# Designing a minibinder for O-acetyl-ADP-ribose deacetylase

The target was a bacterial O-acetyl-ADP-ribose deacetylase.

Target sequence: MGLQFIKGDITEIKADVIVNAANTELKHGGGVARAILLKGGKIIQEESDKIGWVDLGDFAITSAGNLKAKKIVHIPTIDYKNSKKISYSMLESVLIKVFSWCKENKMKSIALPLLGTGVVGLEKERAKEIIKKVARDFEDLDVMVVEK

Starting binder: SEREEARREAEEILELIHKLKERVRRARTLKKRAQHVLFMQLALEELSFFLKEDESLSPEARRRALKRYREYKRIARRFAAAVAPALARQAQQ

The predicted pose of the binder on its target:
Amino acid sequence: MGLQFIKGDITEIKADVIVNAANTELKHGGGVARAILLKGGKIIQEESDKIGWVDLGDFAITSAGNLKAKKIVHIPTIDYKNSKKISYSMLESVLIKVFSWCKENKMKSIALPLLGTGVVGLEKERAKEIIKKVARDFEDLDVMVVEK
Amino acid sequence: SEREEARREAEEILELIHKLKERVRRARTLKKRAQHVLFMQLALEELSFFLKEDESLSPEARRRALKRYREYKRIARRFAAAVAPALARQAQQ
């Protein structure tokens, strides 16, 4: 099992998939989402706009632009339109979906931030435990959890 | 241009904050009001991060965005004071 906890800038990580902490409208205005947009380029927002909306508990995929990745997986943690945020159970469910997608599409590595922590309100240690739990079932996937 | 794109992005976040302010003002229950205050605070944190990390805004656009940020932040503080117990419960989820 290739699970690592790294301090660093997720936009500088080389991985098949980089995960964005998105909002449901896929409007990448701040935080990790802003950093991904600035480093990766406009194509990421253009493709996001064509998708338009992703519910909490689901994900969307765009190209990675100038990032060192094949794809970006956008996981919404905040729904500003309905004033909702990701829960621990939604985090677990969506990570299972994303890691399954990685397996099905032969992605060997994935880098993700600690989704839903900070002001959104999920506790870091509990979010880490959920990631560890889900990763256990995906032994062929190298998982990098990136904290700034 | 990157300058024009940054200005548009700042304006989008400010528009979101304005909409959230109006939801707080119109909310009919303390629970709903606290919920909208929480999301207004989240959007303000997003704008704060944008203004700290962005290198593309003109000095004038940055100054204008900071002025509006400070005004909305003062408003959000007043709203939060009015709903403090319910706001604390929402933040724990």
């Amino acid at each position: 099992m290739g699970l690592q906890f790294i301090k660093g800038d997720i936009t500088e990580i080389k991985a098949d998939v980089i995960v964005n902490a998105a909002n449901t409208e896929l409007k990448h205005g701040g935080g990790v989402a802003r950093a991904i947009l600035l480093k990766g380029g406009k194509i990421i927002q253009e493709e996001s706009d064509k998708i338009g909306w992703v519910d909490l508990g689901d994900f969307a995929i765009t190209s990675a632009g100038n990032l060192k990745a094949k794809k970006i997986v956008h996981i919404p943690t905040i729904d500003y339109k309905n004033s909702k945020k990701i829960s621990y159970s939604m985090l677990e469910s969506v990570l299972i979906k994303v890691f399954s997608w990685c397996k099905e599409n032969k992605m060997k590595s994935i880098a993700l931030p600690l989704l839903g922590t900070g002001v959104v309100g999920l506790e870091k240690e509990r979010a880490k435990e959920i990631i560890k739990k889900v990763a256990r079932d995906f032994e062929d996937l190298d998982v990098m959890v990136v904290e700034k | 241009s990157e300058r024009e794109e940054a200005r548009r992005e700042a304006e989008e976040i400010l528009e979101l904050i304005h909409k959230l302010k109006e939801r707080v003002r119109r909310a009919r229950t303390l629970k709903k009001r606290a919920q909208h205050v929480l999301f207004m605070q989240l959007a303000l944190e997003e704008l704060s991060f944008f203004l700290k990390e962005d290198e593309s805004l003109s000095p004038e656009a940055r100054r204008r965005a900071l002025k509006r940020y400070r005004e909305y932040k003062r408003i959000a503080r007043r709203f939060a004071a009015a709903v403090a117990p319910a706001l604390a419960r929402q933040a724990q989820q």

All structures and effects below were predicted by computation, and none was measured.

## Round 1: E9D and L42F

When E9D and L42F were modeled together, the complex was greatly stabilized. The starting binder had no reliable placement on the target. Now D9, in the binder's first helix, formed a salt bridge with target R34. F42, in the second helix, lay against target I78, Y80, K85, V119 and V120, and its backbone hydrogen-bonded to Y80. An aromatic ring plausibly suited this largely nonpolar patch, though the round did not separate the two replacements. This design became the reference.

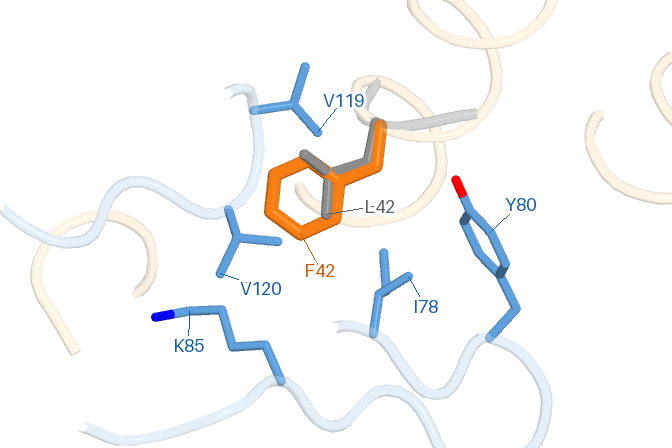
L42F with target I78, Y80, K85, V119 and V120, showing the old side chain in gray, the new one in orange and target residues in blue. Each close-up shows one of several predicted models, with close polar atoms joined by dashes; the text follows the consensus of the predictions, so the two can differ.

## Round 2: Q35R and D54E

Q35R and D54E made a stronger predicted binder, and both were carried forward. R35, in the second helix, kept glutamine's packing against target S83 and its hydrogen bond to that residue's backbone. E54, in a loop, kept the salt bridge to target R34. The new contact was elsewhere, a hydrogen bond from binder R23 to the backbone of target K81, so the longer side chains may have helped indirectly.

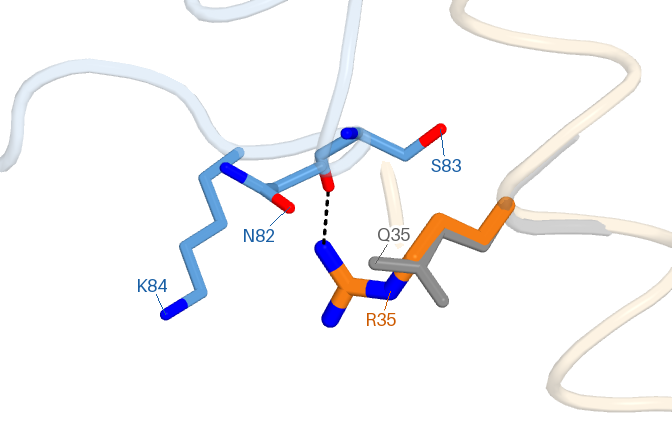
Q35R with target N82, S83 and K84.

## Round 3: A43L and E46K

With A43L and E46K, the predicted complex was far looser than with the reference, and no dependable pose remained. In the binder's second helix, A43 had rested against target Y80, while E46 had hydrogen-bonded to Y80 and the backbone of target G29 and G30. Lysine cannot accept hydrogen bonds as a carboxylate does, and leucine may have crowded Y80. Either could have been responsible.

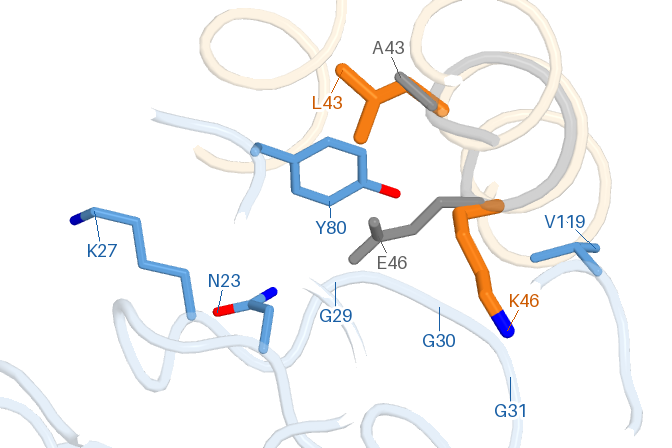
E46K and A43L, laid onto the reference pose, with target residues including G29, G30 and Y80.

## Round 4: I13N

Once I13N was introduced, the reference remained by far the better predicted binder. I13, in the first helix, had packed against target G29, which asparagine only grazed. Binder E46 also lost its contacts with G29, and binder E5 its salt bridge to target K42. Glycine leaves the backbone exposed, and a bulky nonpolar side chain probably covered it better than a polar one.

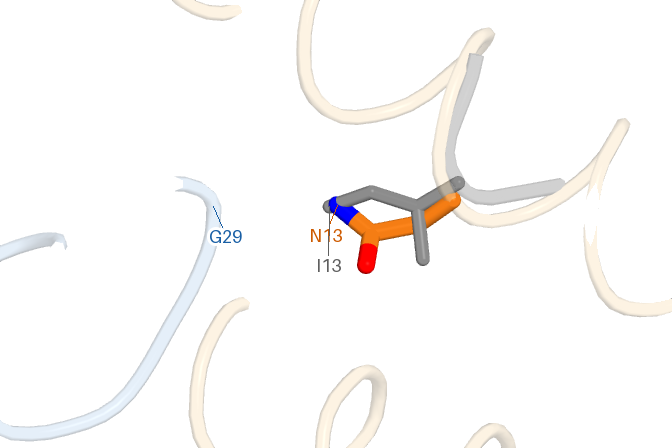
I13N with target G29.

## Round 5: L16M and E46L

Applied to the reference, L16M and E46L strongly disfavored predicted binding. The model could no longer place the binder reliably. L16, in the first helix, had packed against target Y80. Methionine kept that position nonpolar, whereas leucine at 46 could not supply glutamate's hydrogen bonds to target G29, G30 and Y80. Chemistry made E46L the likelier cause, but it was not tested alone.

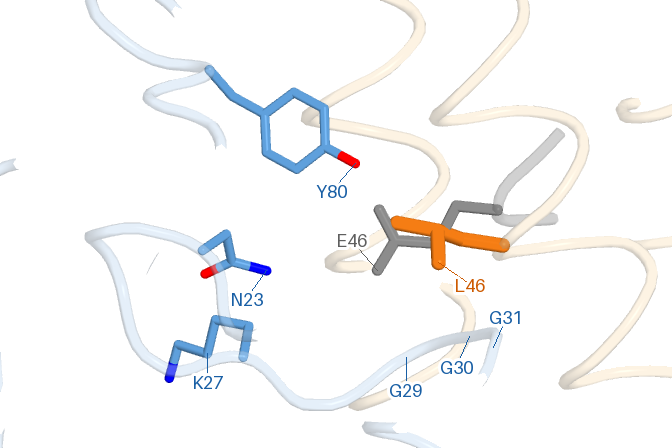
E46L with target residues including G29, G30 and Y80.

## Round 6: E12W and A43L

With E12W and A43L, predicted binding went down sharply, leaving no trustworthy pose. E12, in the first helix, had only brushed target K27, and tryptophan removed its charge while adding considerable bulk. As in round 3, leucine displaced the small alanine facing target Y80. Both results fitted a shortage of room there, although each involved a second replacement.

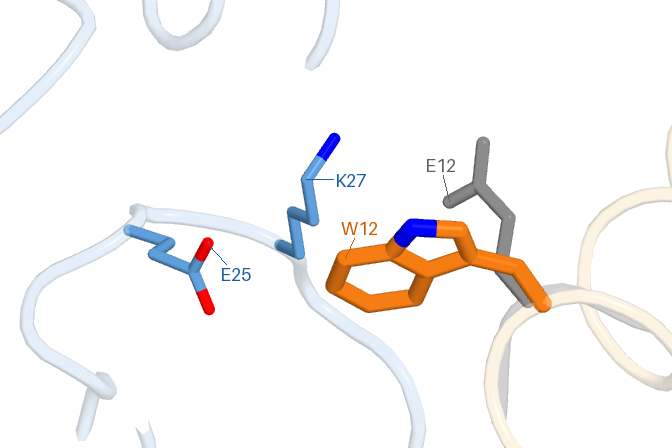
E12W, laid onto the reference pose, with target E25 and K27.

## Round 7: F42L and E46Q

Modeling F42L with E46Q greatly destabilized the complex. Of the target patch that F42 had covered, leucine packed only against V119. Q46 still touched target G29 and hydrogen-bonded to Y80, but lost the bonds to the G29 and G30 backbone, perhaps because a neutral amide holds backbone NH groups less well than a carboxylate. Binder D9 and I13 also lost their packing against target R34 and G29, respectively.

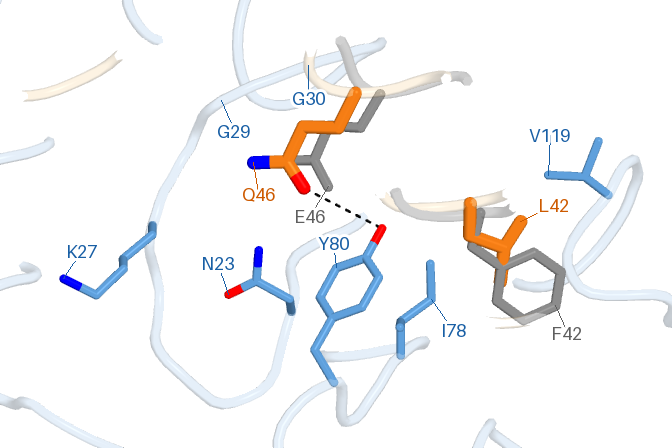
E46Q and F42L with target residues including G29, G30, I78, Y80 and V119.

## Round 8: L38F

L38F left a much weaker predicted binder. Leucine, in the second helix, had scarcely reached target K85, whereas phenylalanine packed against K85, V119 and V120. However, binder F39 and F42 both lost K85, and binder D9 lost its packing against target R34. The added ring appeared to compete with its neighbors for the same surface, at a cost that new contacts did not repay.

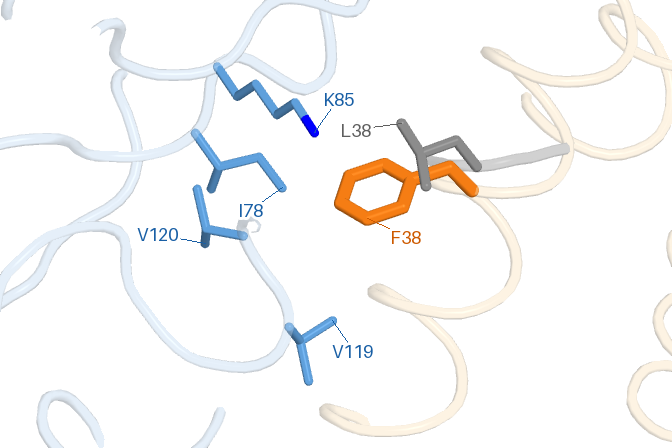
L38F with target I78, K85, V119 and V120.

## Round 9: F39L

The complex bearing F39L was predicted to be much looser than that of the reference. F39, in the second helix, had spanned target I78, Y80, S83, K84 and K85, while leucine reached only I78 and S83. Binder F42 also lost target K85, and binder E45 lost target V119. Despite gains elsewhere, the smaller side chain seemed unable to stand in for a broad, flat ring.

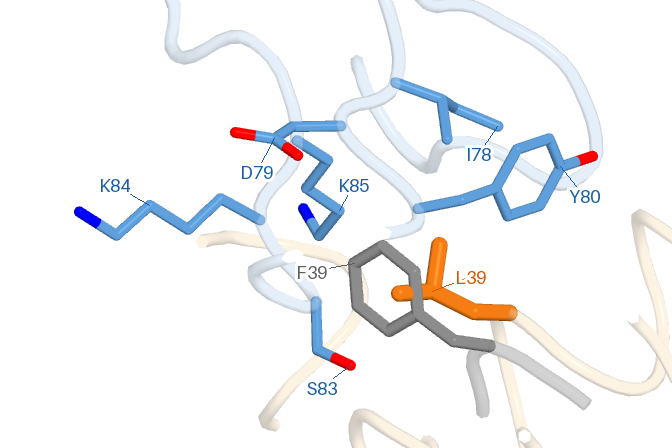
F39L with target I78, D79, Y80, S83, K84 and K85.

## Round 10: F50I

With F50I in place, the variant fell far behind the reference in predicted binding. F50, in the second helix, had packed against target R34, and isoleucine touched target G29 instead. Binder E46 lost its hydrogen bond to the G29 backbone, and binder F39 lost target K85. An aromatic face can lie along an arginine side chain, which may be why a branched aliphatic group substituted poorly.

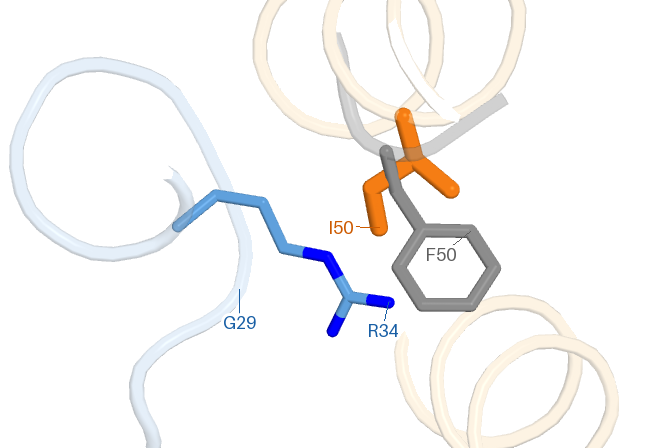
F50I with target G29 and R34.

## Round 11: F42L

On its own, F42L disfavored binding in the model. Leucine kept the backbone hydrogen bond to target Y80 and packed against Y80 and V119, but gave up I78, K85 and V120. Binder E46 also lost its bonds to the backbone of target G29 and G30. This isolated the value of the ring at 42. The loss was smaller than in round 7, suggesting that E46Q had added a cost there.

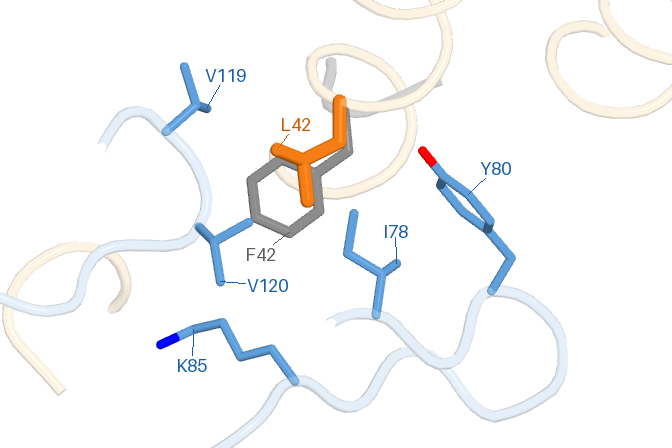
F42L with target I78, Y80, K85, V119 and V120.

## Round 12: F49P and E54Q

After F49P and E54Q, predicted binding dropped steeply, and the binder had no convincing placement. F49 had packed against target G30 and G31, and binder E54 had formed a salt bridge with target R34. Proline could have distorted the second helix, while glutamine removed the charge needed for the bridge. Their effects could not be separated.

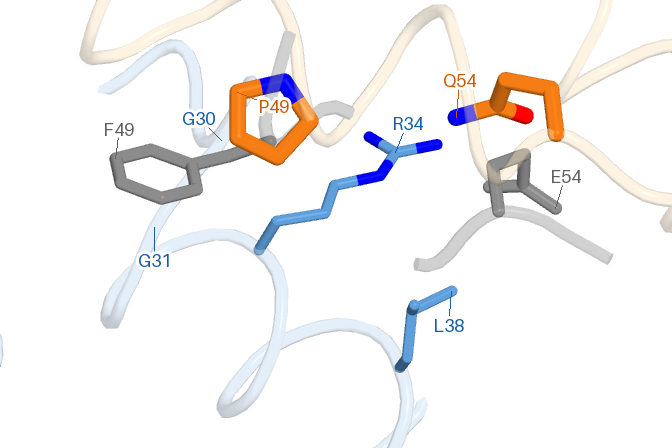
F49P and E54Q, laid onto the reference pose, with target G30, G31, R34 and L38.

## Round 13: F42L and E45R

When F42L and E45R were modeled, the complex was destabilized. L42 kept its backbone hydrogen bond to target Y80 but packed only against V119. R45, in the second helix, touched V119 just as glutamate had. The outcome resembled that of F42L alone, suggesting that the charge at 45 mattered little.

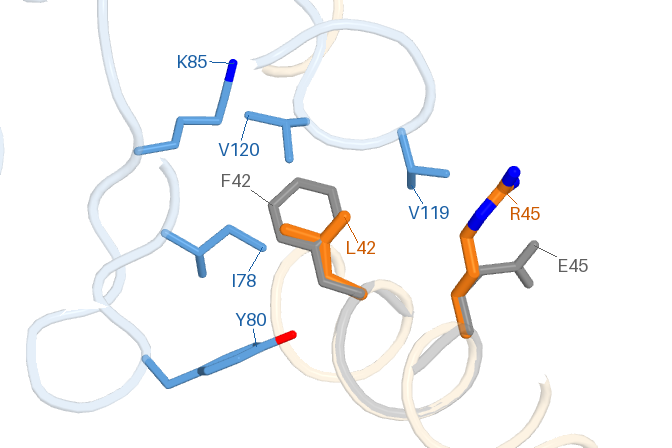
F42L and E45R with target I78, Y80, K85, V119 and V120.

## Round 14: F42E and F50L

F42E and F50L produced a far weaker predicted binder, with no reliable pose. Glutamate put a charge where the ring had met target I78, Y80, V119 and V120, and leucine removed the ring beside target R34. Both positions had already proved sensitive, so either replacement may have contributed.

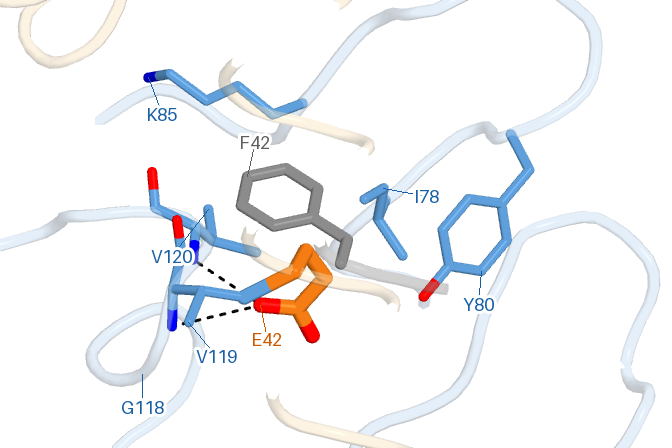
F42E with target I78, Y80, K85, G118, V119 and V120.

## Round 15: F42L and A43G

The complex carrying F42L and A43G was predicted to be looser than that of the reference. L42 packed against target Y80 and V120, again covering less than phenylalanine. Without alanine's methyl group, G43 made only marginal contact with Y80. The result was comparable to F42L alone, so no separate cost of glycine was established.

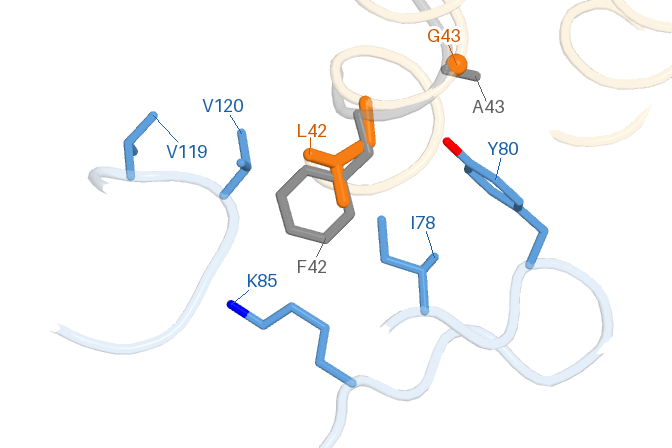
F42L and A43G with target I78, Y80, K85, V119 and V120.

## Round 16: I13T

Against I13T, the reference was much the better predicted binder. Threonine made no persistent contact with the target, and binder E46 again lost its packing and backbone hydrogen bond at target G29. Threonine branches like isoleucine but is shorter and polar. Together with I13N, this suggested that nonpolar bulk at 13 both covered G29 and helped seat E46.

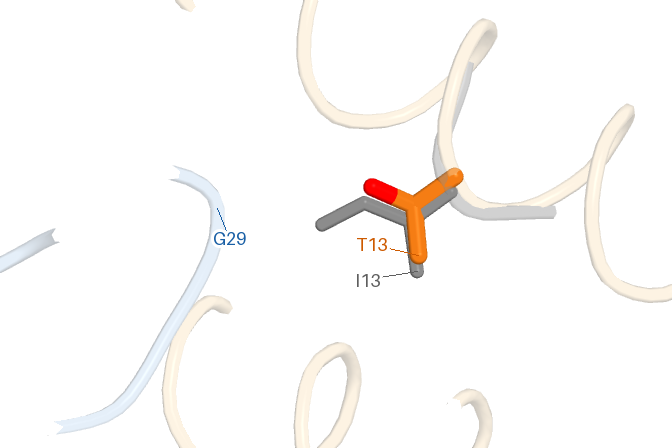
I13T with target G29.

## Round 17: F49G

Applied to the reference, F49G favored predicted binding, and the variant became the new reference. Glycine only skimmed target G30 and G31, where the ring had packed, but binder E53 gained packing against target R34. Removing bulk may have let the helix settle more comfortably, though the contacts did not fully explain the gain. Unlike the proline in round 12, glycine retained the backbone NH that a helix uses.

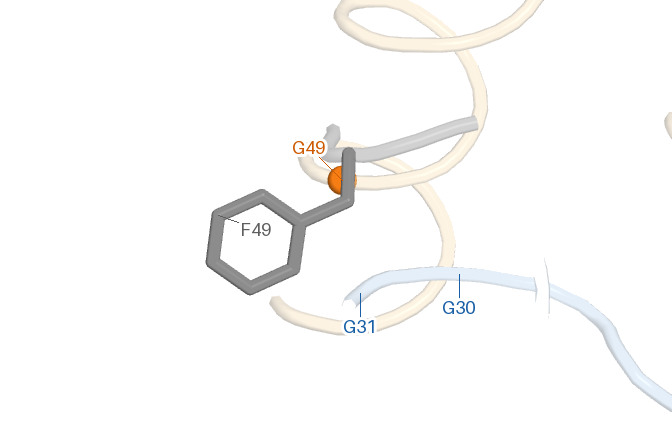
F49G with target G30 and G31.

## Round 18: E45V and I75V

With E45V and I75V, predicted binding stayed about the same, and neither was kept. V45 touched target V119, as glutamate and arginine had. Position 75, in the binder's third helix, had no lasting target contact with either side chain. A new hydrogen bond from the backbone of binder A91 to target K85 brought no evident benefit.

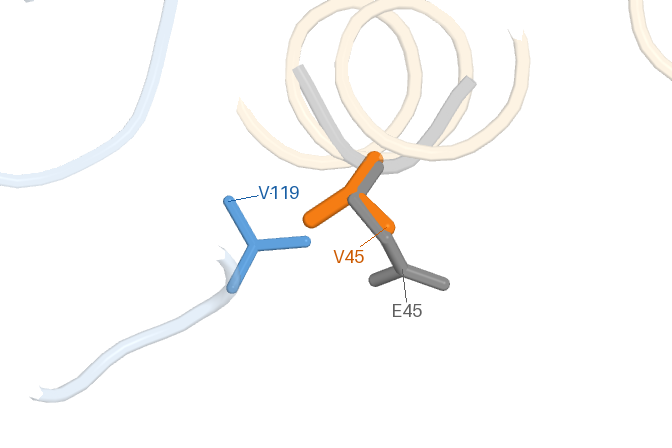
E45V with target V119.

## The final design

The best design came from round 17 and carried E9D, Q35R, L42F, F49G and D54E. It was predicted to bind far better than the start, with a confidently modeled interface.

Final binder: SEREEARRDAEEILELIHKLKERVRRARTLKKRARHVLFMQFALEELSGFLKEEESLSPEARRRALKRYREYKRIARRFAAAVAPALARQAQQ

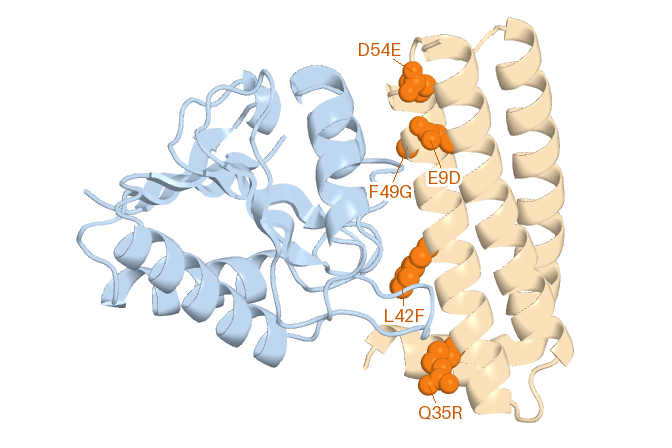
The final complex, with the target in pale blue, the binder in pale orange and side chains that differ from the start as orange spheres.

## What the predictions favor

The predictions favored phenylalanine at binder positions 39 and 42, covering target I78, Y80 and K85, with F42 extending to V119 and V120. Binder L16, L20 and A43 also packed around Y80, while R23, R35 and H36 met the same target loop through hydrogen bonds or packing. At target G29, the preferred arrangement was nonpolar I13 beside a hydrogen-bonding E46. Target R34 was best served by acidic D9 and E54 and the ring of F50, with binder E53 packing alongside and forming a salt bridge to target K148. Glycine was preferred to phenylalanine at 49, and position 45 appeared tolerant.

The predictions argued against shrinking the rings at 39, 42 or 50, placing a small polar residue at 13, or adding a competing ring at 38. Replacing E46, enlarging A43 and putting proline at 49 also looked unfavorable, although these were only tried alongside other replacements.